# Antibody Fv design against a RelE/ParE family toxin

The target, a type II toxin-antitoxin RelE/ParE family toxin from Burkholderiales: MSIKPMEGIWEVLLTETAEQDYIDIIRWTVQNFGEHQAKTYSLTLNLALATLEKSPNIIGAKQREELGARIYTLHVVRNGKKGRHIIVFCASERNTIEVLRLLHDSMDFESHL

The starting Fv, heavy and light variable domains: VH: EVQLVQSGPELKKPGASVKVSCKASGYVFTLHGINWVRQAPGQGLEWMGWIRVITGITTYADDFKGRFVFSLDTSVSTAYLQISSLKAEDTAVYYCERRSRDSNWGQGTLVTVSS VL: DIQVTQSPSSLSASVGDRVTITCITSTDIKKNLNWYQQKPGKVPKLLISGASELRPGVPSRFSGSGSGTDFTLTISSLQPEDVATYYCLQYYSRLFTFGQGTKVEIK

Computed backbone of the complex, before any changes:
């Protein structure tokens, strides 16, 4: 009998760089759109991160071998539409997802990894 | 720098309740889960469970279901452990730990339950 | 629940000795095992994550190996500041489990 972790329970861990990306996104949003919009977008980002707890193979996650072994991207979605940011993450053998960066969709990912 | 500062030691009688606080700073509180770990005097570490700060969803080890409750106040970046109906066997140091790549521990809170 | 058996429960060795501590799990946990050090009167410190990844700032005399069910923490040359109790932690299942601990002392 094979014993596996329960489905939908992946541990999502942010790197210091990814956490700083999150802070920078929220700070920029406050500056340009105010605190209400920043709270709304932080909830959107939080929900996208929580979605990864289910599996790195969720709909919308794409493997990006050109960026490195086991590198994936997931576009942040809000109300069924793509947002401006992409979660860059690594899925490990230990059912852990390491979030490497949160990048704007206009960025050159290679130069920021 | 990441810091977890726990509330001070508690001396309680059997049957009372205690609420241990764990105030976090130096990081985005909602992005990292909090583990709770017990260490009875002279004993090893026991994992009690964790709380996922983003969702508030809790997981308790079997021995800690019932009288032990994890909770949060995100407005002050604080996690709580509440123990009800205290027993002498609850005497221990209780740690909060931010689960991350490098793991960060609070300083521990000694709860002493004595008649 | 996944059982974790850590051995030995204690050991005494001389400065410079090679020290080996083992954790054996009841089921295959892949590499989902951490090693922690707790010095007397101090909070635990993560030494090794993912069975073999040495954390930043941890001396290179510490190493971890293994996967599946058999895991080893090695101190290649024991130093006086390594007096501590060492714990493994499995985190493969939704319920994490610490080993019982290994107390390391200097002769």
């Amino acid at each position: 009998m094979s014993i596996k972790p329960m489905e939908g329970i992946w541990e999502v861990l942010l790197t210091e760089t990814a956490e700083q990306d999150y802070i920078d996104i929220i700070r920029w949003t406050v500056q340009n759109f105010g605190e209400h919009q920043a709270k709304t977008y932080s909830l959107t980002l939080n929900l996208a991160l929580a979605t990864l707890e289910k599996s790195p193979n969720i709909i919308g996650a794409k493997q990006r071998e050109e960026l490195g072994a086991r590198i994936y991207t997931l576009h942040v979605v809000r109300n069924g539409k793509k947002g401006r940011h992409i979660i860059v993450f690594c899925a490990s053998e230990r059912n852990t997802i390491e979030v490497l960066r949160l990048l704007h969709d206009s960025m050159d990912f290679e130069s920021h990894l | 720098e990441v810091q977890l500062v726990q509330s001070g030691p508690e001396l309680k009688k059997p049957g009372a309740s205690v609420k241990v606080s764990c105030k976090a700073s130096g990081y985005v509180f909602t992005l990292h889960g909090i583990n709770w770990v017990r260490q009875a005097p002279g004993q090893g570490l026991e994992w009690m469970g964790w709380i996922r700060v983003i969702t508030g969803i809790t997981t308790y080890a079997d021995d800690f279901k019932g009288r032990f409750v994890f909770s949060l106040d995100t407005s002050v970046s604080t996690a709580y452990l509440q123990i009800s109906s205290l027993k002498a066997e609850d005497t221990a140091v209780y740690y909060c730990e931010r689960r991350s790549r490098d793991s960060n521990w609070g300083q521990g809170t000694l709860v002493t339950v004595s008649s | 629940d996944i059982q974790v058996t850590q051995s030995p429960s204690s050991l005494s060795a001389s400065v410079g000795d090679r020290v080996t501590i083992t954790c054996i799990t009841s089921t295959d946990i892949k590499k989902n095992l951490n090693w922690y050090q707790q010095k007397p009167g101090k909070v635990p410190k993560l030494l090794i994550s993912g069975a073999s990844e040495l954390r930043p700032g941890v001396p290179s005399r510490f190493s971890g190996s293994g996967s599946g069910t058999d895991f080893t923490l090695t101190i290649s040359s024991l130093q006086p500041e390594d007096v501590a109790t060492y714990y493994c932690l499995q985190y493969y299942s939704r319920l994490f489990t610490f080993g019982q601990g290994t107390k390391v002392e200097i002769k």

The site spanned a helical face of the toxin (Glu19, Tyr22, Ile23 and Asn46 to Glu53), strands bearing Glu11, Leu14 and Glu98, and loops around Ile9 and Arg94. Numbering is sequential along each chain. All structures and binding changes were predicted by computation, and none was confirmed experimentally. Each mutant was built on and compared with the reference, the best design up to that point.

## Heavy-chain loops facing the helices and strands

The first mutant combined heavy L31M and W50R, and its predicted affinity was lower. Leu31 had packed against toxin Leu14 and Tyr22, while Trp50 grazed Glu11. The mutant could not be placed reliably, and neither substitution could be blamed individually.

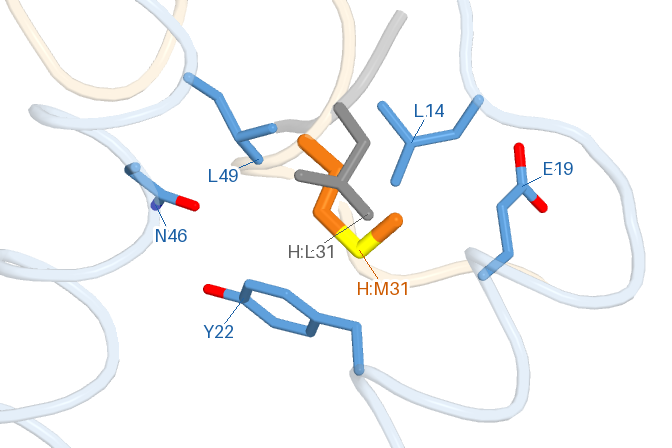
Heavy L31M near toxin Leu14, Glu19 and Tyr22, with the old side chain gray, the new one orange and toxin residues blue. Only one of the repeated predictions is pictured each time, with dashes for its possible hydrogen bonds; some don't hold up in repeat predictions, and the text doesn't count them.

Heavy R52K weakened the modelled interaction. Arg52 had formed a salt bridge with toxin Glu53, and the lysine version yielded no dependable pose. Since the charge was conserved, arginine's reach or broad guanidinium group probably mattered.

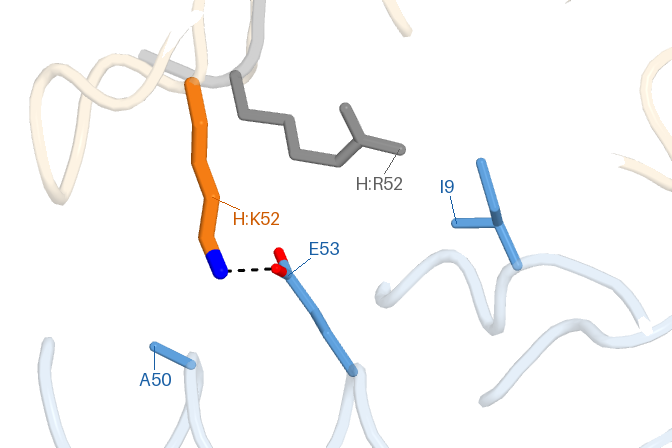
Heavy R52K beside toxin Ile9, Ala50 and Glu53.

Heavy Y27K came out behind in the prediction. Tyr27 had only brushed toxin Glu19, and although lysine could in principle pair with that acid, the binding mode became uncertain.

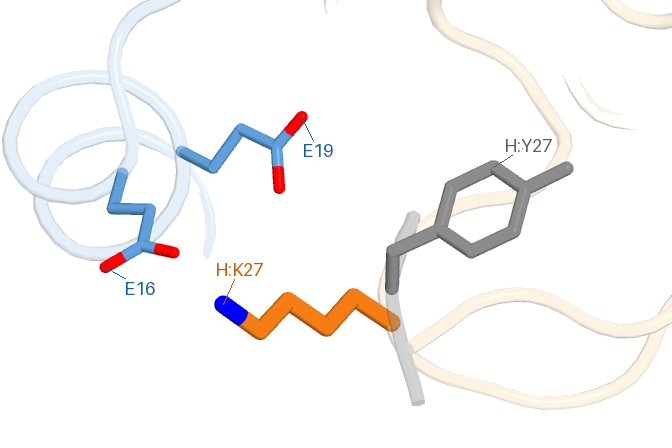
Heavy Y27K with toxin Glu16 and Glu19.

For heavy R99N, the predicted effect was negative. Arg99 had lain against toxin Glu11 and formed a salt bridge with it. No trustworthy pose emerged with asparagine, which is probably too short and lacks the charge to take over that role.

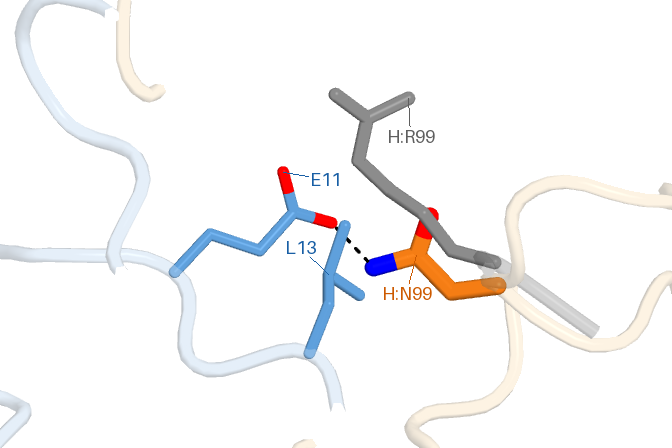
Heavy R99N near toxin Glu11 and Leu13.

Heavy Y27R lowered predicted affinity. Like lysine, arginine replaced a marginal contact with toxin Glu19 and left the complex poorly defined. The tyrosine may have supported its own loop, a role the interface contacts would not reveal.

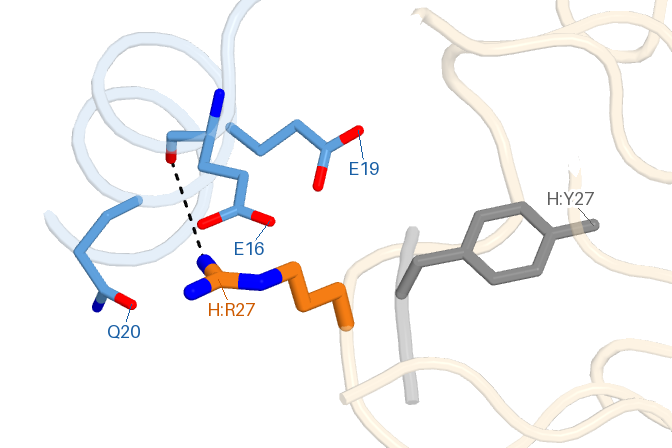
Heavy Y27R with toxin Glu16, Glu19 and Gln20.

With heavy T55R, the modelled interaction got weaker. Thr55 had made only glancing contact with toxin Ala50, and the mutant had no reliable placement. A long cation may have been hard to accommodate so near toxin Lys54. The starting Fv remained the reference.

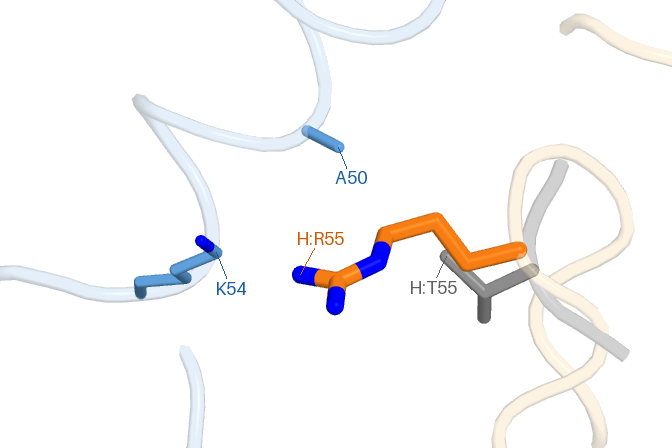
Heavy T55R near toxin Ala50 and Lys54.

## Light CDR3 and the heavy-chain contacts

Light R94Q made predicted affinity much higher, and this mutant became the reference. The light-chain arginine had scarcely reached toxin Ile9, whereas glutamine hydrogen-bonded to that residue's backbone, and the pose shifted. A shorter, neutral side chain plausibly suited the exposed backbone better, and may also have relieved repulsion from the toxin's own Arg94.

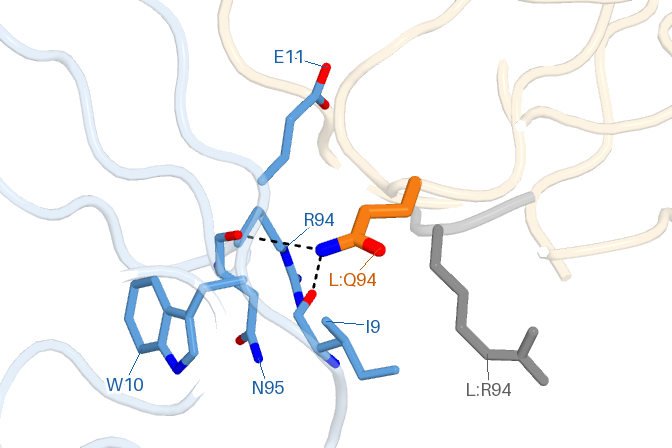
Light R94Q near toxin Ile9, Arg94 and Asn95, with the old binder laid onto the new pose.

Heavy V28N together with heavy R99M fell far behind in the prediction. Val28 had packed on toxin Tyr22 and Ile23, with a backbone hydrogen bond to Glu19, and Arg99 had paired with Glu11. The mutant's pose was unreliable. Putting a polar group on a hydrophobic patch and removing a salt bridge could both have contributed.

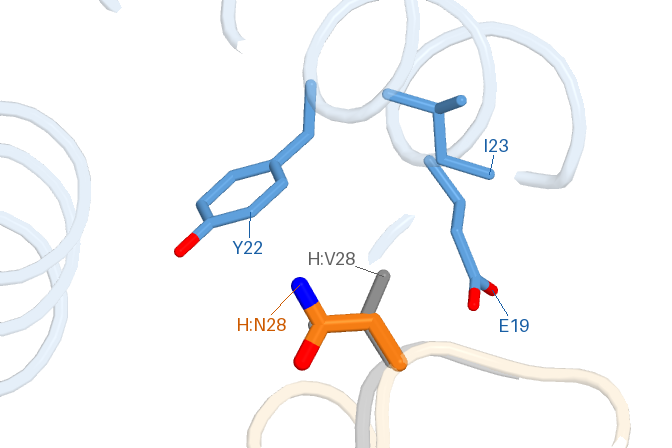
Heavy V28N near toxin Glu19, Tyr22 and Ile23, with the mutant laid onto the earlier design's pose.

Pairing heavy R52P with light Y92W had a negative predicted effect. In the shifted pose, Arg52 had rested against toxin Ile9 and Glu53, while proline made no consistent contact. Light Trp92 kept the tyrosine's packing on toxin Arg94 and added Glu93. Losing the arginine seemed the likelier cause, although the pair was not separated.

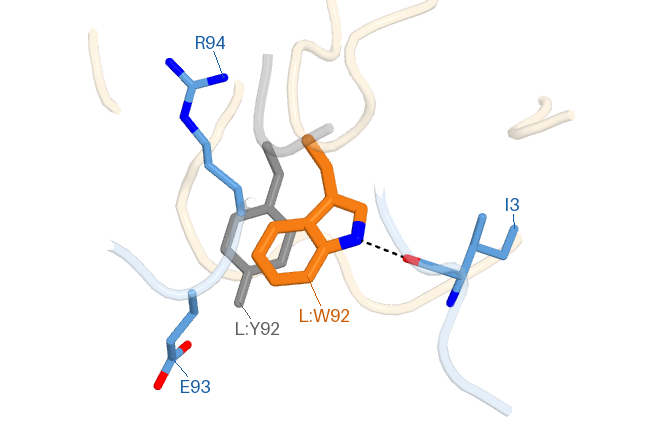
Light Y92W with toxin Ile3, Glu93 and Arg94.

## Heavy CDR2 and the other loops

Heavy I54L strengthened the modelled interaction and was carried forward. Ile54 had packed on toxin Ala50, while leucine covered Asn46, Leu49 and Ala50. Branching farther from the backbone apparently fitted this helix surface better, even though heavy Arg52 lost its packing on Ile9.

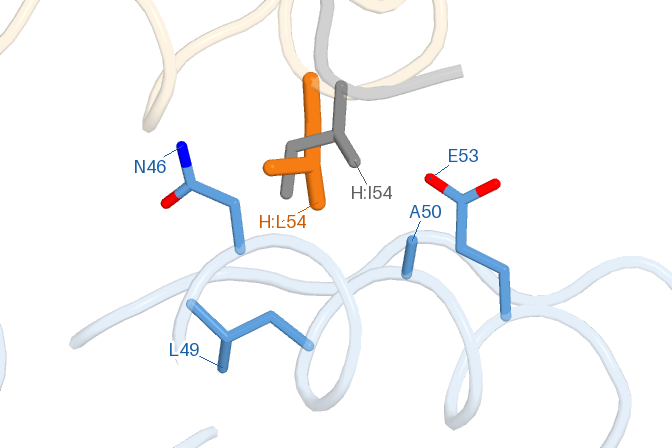
Heavy I54L against toxin Asn46, Leu49, Ala50 and Glu53.

Heavy T55S with light N32Y came out ahead in the prediction, and both joined the reference. Heavy Ser55 hydrogen-bonded to toxin Glu53, which threonine had only skimmed. Light Tyr32 turned asparagine's faint contact with toxin Arg94 into packing and hydrogen-bonded to Glu93.

Elsewhere, heavy Thr30 gained a hydrogen bond to toxin Asn46, heavy Arg52 gained one to the Ile9 backbone, and heavy His32 packed on Glu19. Heavy Val28 lost its backbone bond to Glu19, and light Tyr91 its packing on toxin Arg94. The benefit could not be assigned to either substitution alone.

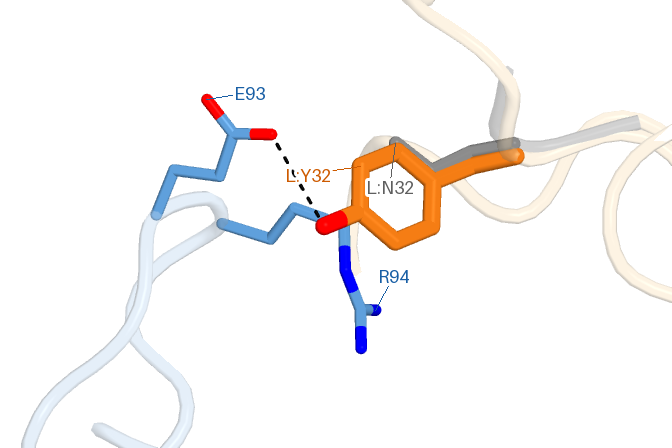
Light N32Y beside toxin Glu93 and Arg94.

Predicted affinity dropped with heavy R52Y plus heavy R101K. Tyr52 packed on toxin Ile9, Glu11, Val12 and Glu53, but its backbone hydrogen bond went to Val12 instead of Ile9. Lys101 did not maintain the arginine's salt bridge to toxin Glu98, and light Gln94 lost a hydrogen bond to the Asn95 backbone. The tyrosine's wider footprint was evidently not enough to compensate.

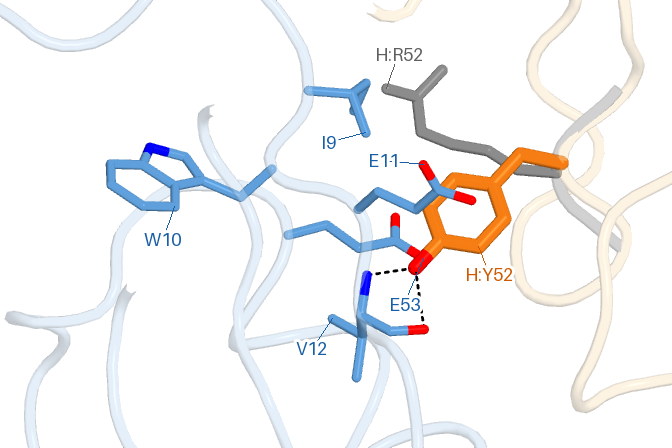
Heavy R52Y among toxin Ile9, Glu11, Val12 and Glu53.

## Heavy CDR3 and the light-chain tyrosines

Heavy S103G left predicted affinity essentially unchanged and was not adopted. Neither serine nor glycine contacted the toxin consistently.

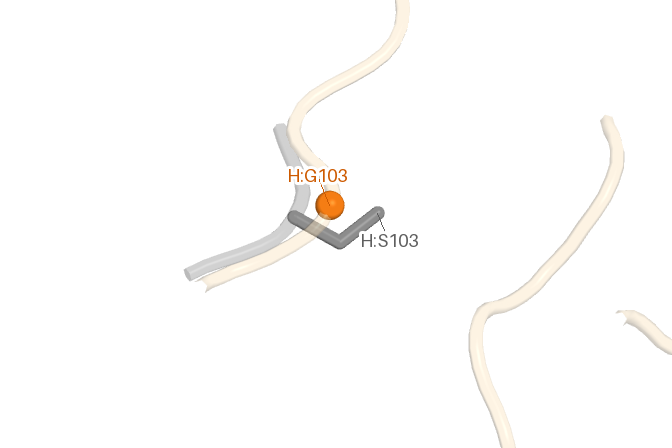
Heavy S103G, with no toxin residue close enough to be drawn.

Heavy R101K alone came out about level in the prediction, so the reference stood. The salt bridge to toxin Glu98 disappeared, as did contacts of heavy Thr30 with Asn46, His32 with Glu19 and Leu54 with Ala50. The bridge therefore looked dispensable, which pointed to R52Y as the main cost in the earlier pair.

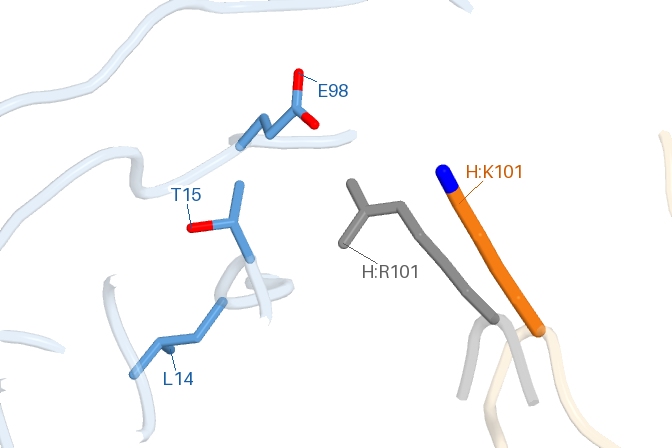
Heavy R101K near toxin Leu14, Thr15 and Glu98.

The predicted effect of light Y91D was neutral, and tyrosine was retained. Both residues hydrogen-bonded to toxin Arg94 through their own backbone, which probably explained the tolerance for such different side chains. Light Gln94 also gained packing on toxin Glu11.

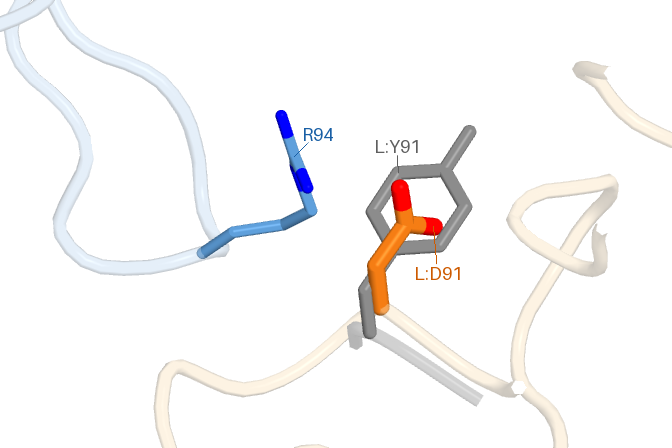
Light Y91D beside toxin Arg94.

With light Y32H, the modelled interaction stayed about as strong, and the reference was kept. Histidine still packed on toxin Arg94 but lacked the hydrogen bond to Glu93, suggesting that this bond contributed little. Light Gln94 again picked up toxin Glu11, while heavy Arg52 lost its packing on Glu53.

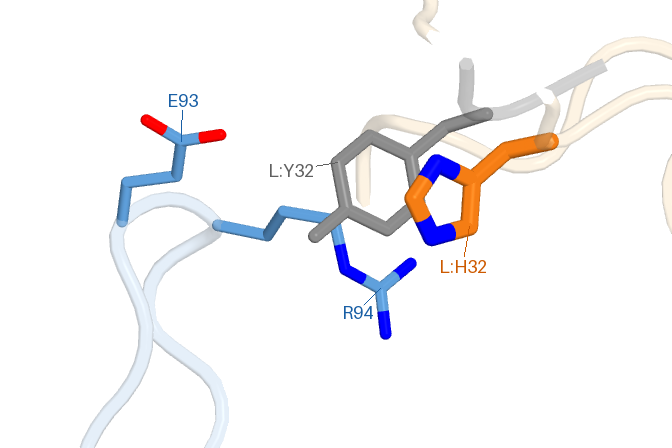
Light Y32H with toxin Glu93 and Arg94.

## The whole interface

The best design carried heavy I54L and T55S with light N32Y and R94Q. Its predicted affinity was far higher than that of the starting Fv, and its interface was modelled with confidence.

Final sequence: VH: EVQLVQSGPELKKPGASVKVSCKASGYVFTLHGINWVRQAPGQGLEWMGWIRVLSGITTYADDFKGRFVFSLDTSVSTAYLQISSLKAEDTAVYYCERRSRDSNWGQGTLVTVSS VL: DIQVTQSPSSLSASVGDRVTITCITSTDIKKYLNWYQQKPGKVPKLLISGASELRPGVPSRFSGSGSGTDFTLTISSLQPEDVATYYCLQYYSQLFTFGQGTKVEIK

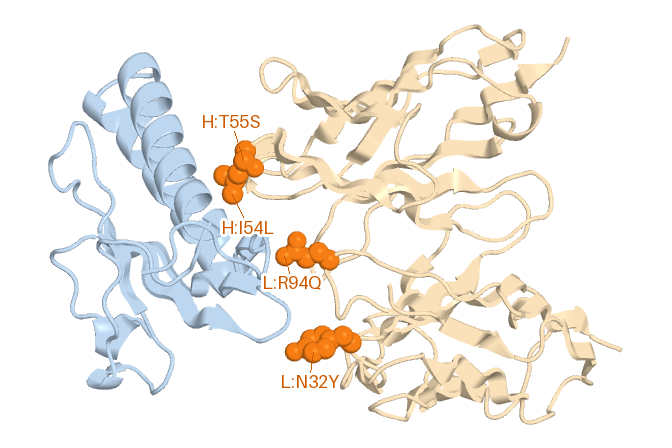
The final complex, with the toxin pale blue, the Fv pale orange and side chains that differ from the start as orange spheres.

The predictions favored a neutral hydrogen-bonding side chain at light 94, where glutamine reached the backbone of toxin Ile9 and Asn95. On the helical face they favored leucine at heavy 54 against Asn46, Leu49 and Ala50. Small, polar heavy Ser55 at Glu53 and an aromatic ring at light 32 against toxin Arg94 were favored as a pair.

Arginine appeared worth keeping at heavy 52, between toxin Ile9 and Glu53, and at heavy 99, opposite Glu11. So did hydrophobic heavy Val28 and Leu31 around toxin Tyr22, although these were only changed alongside other residues. Heavy 101, heavy 103 and light 91 tolerated the substitutions tried.

Despite the site's many glutamates, the predictions did not favor simply adding positive charge. Lysine or arginine at heavy 27 and arginine at heavy 55 or light 94 were the choices to avoid.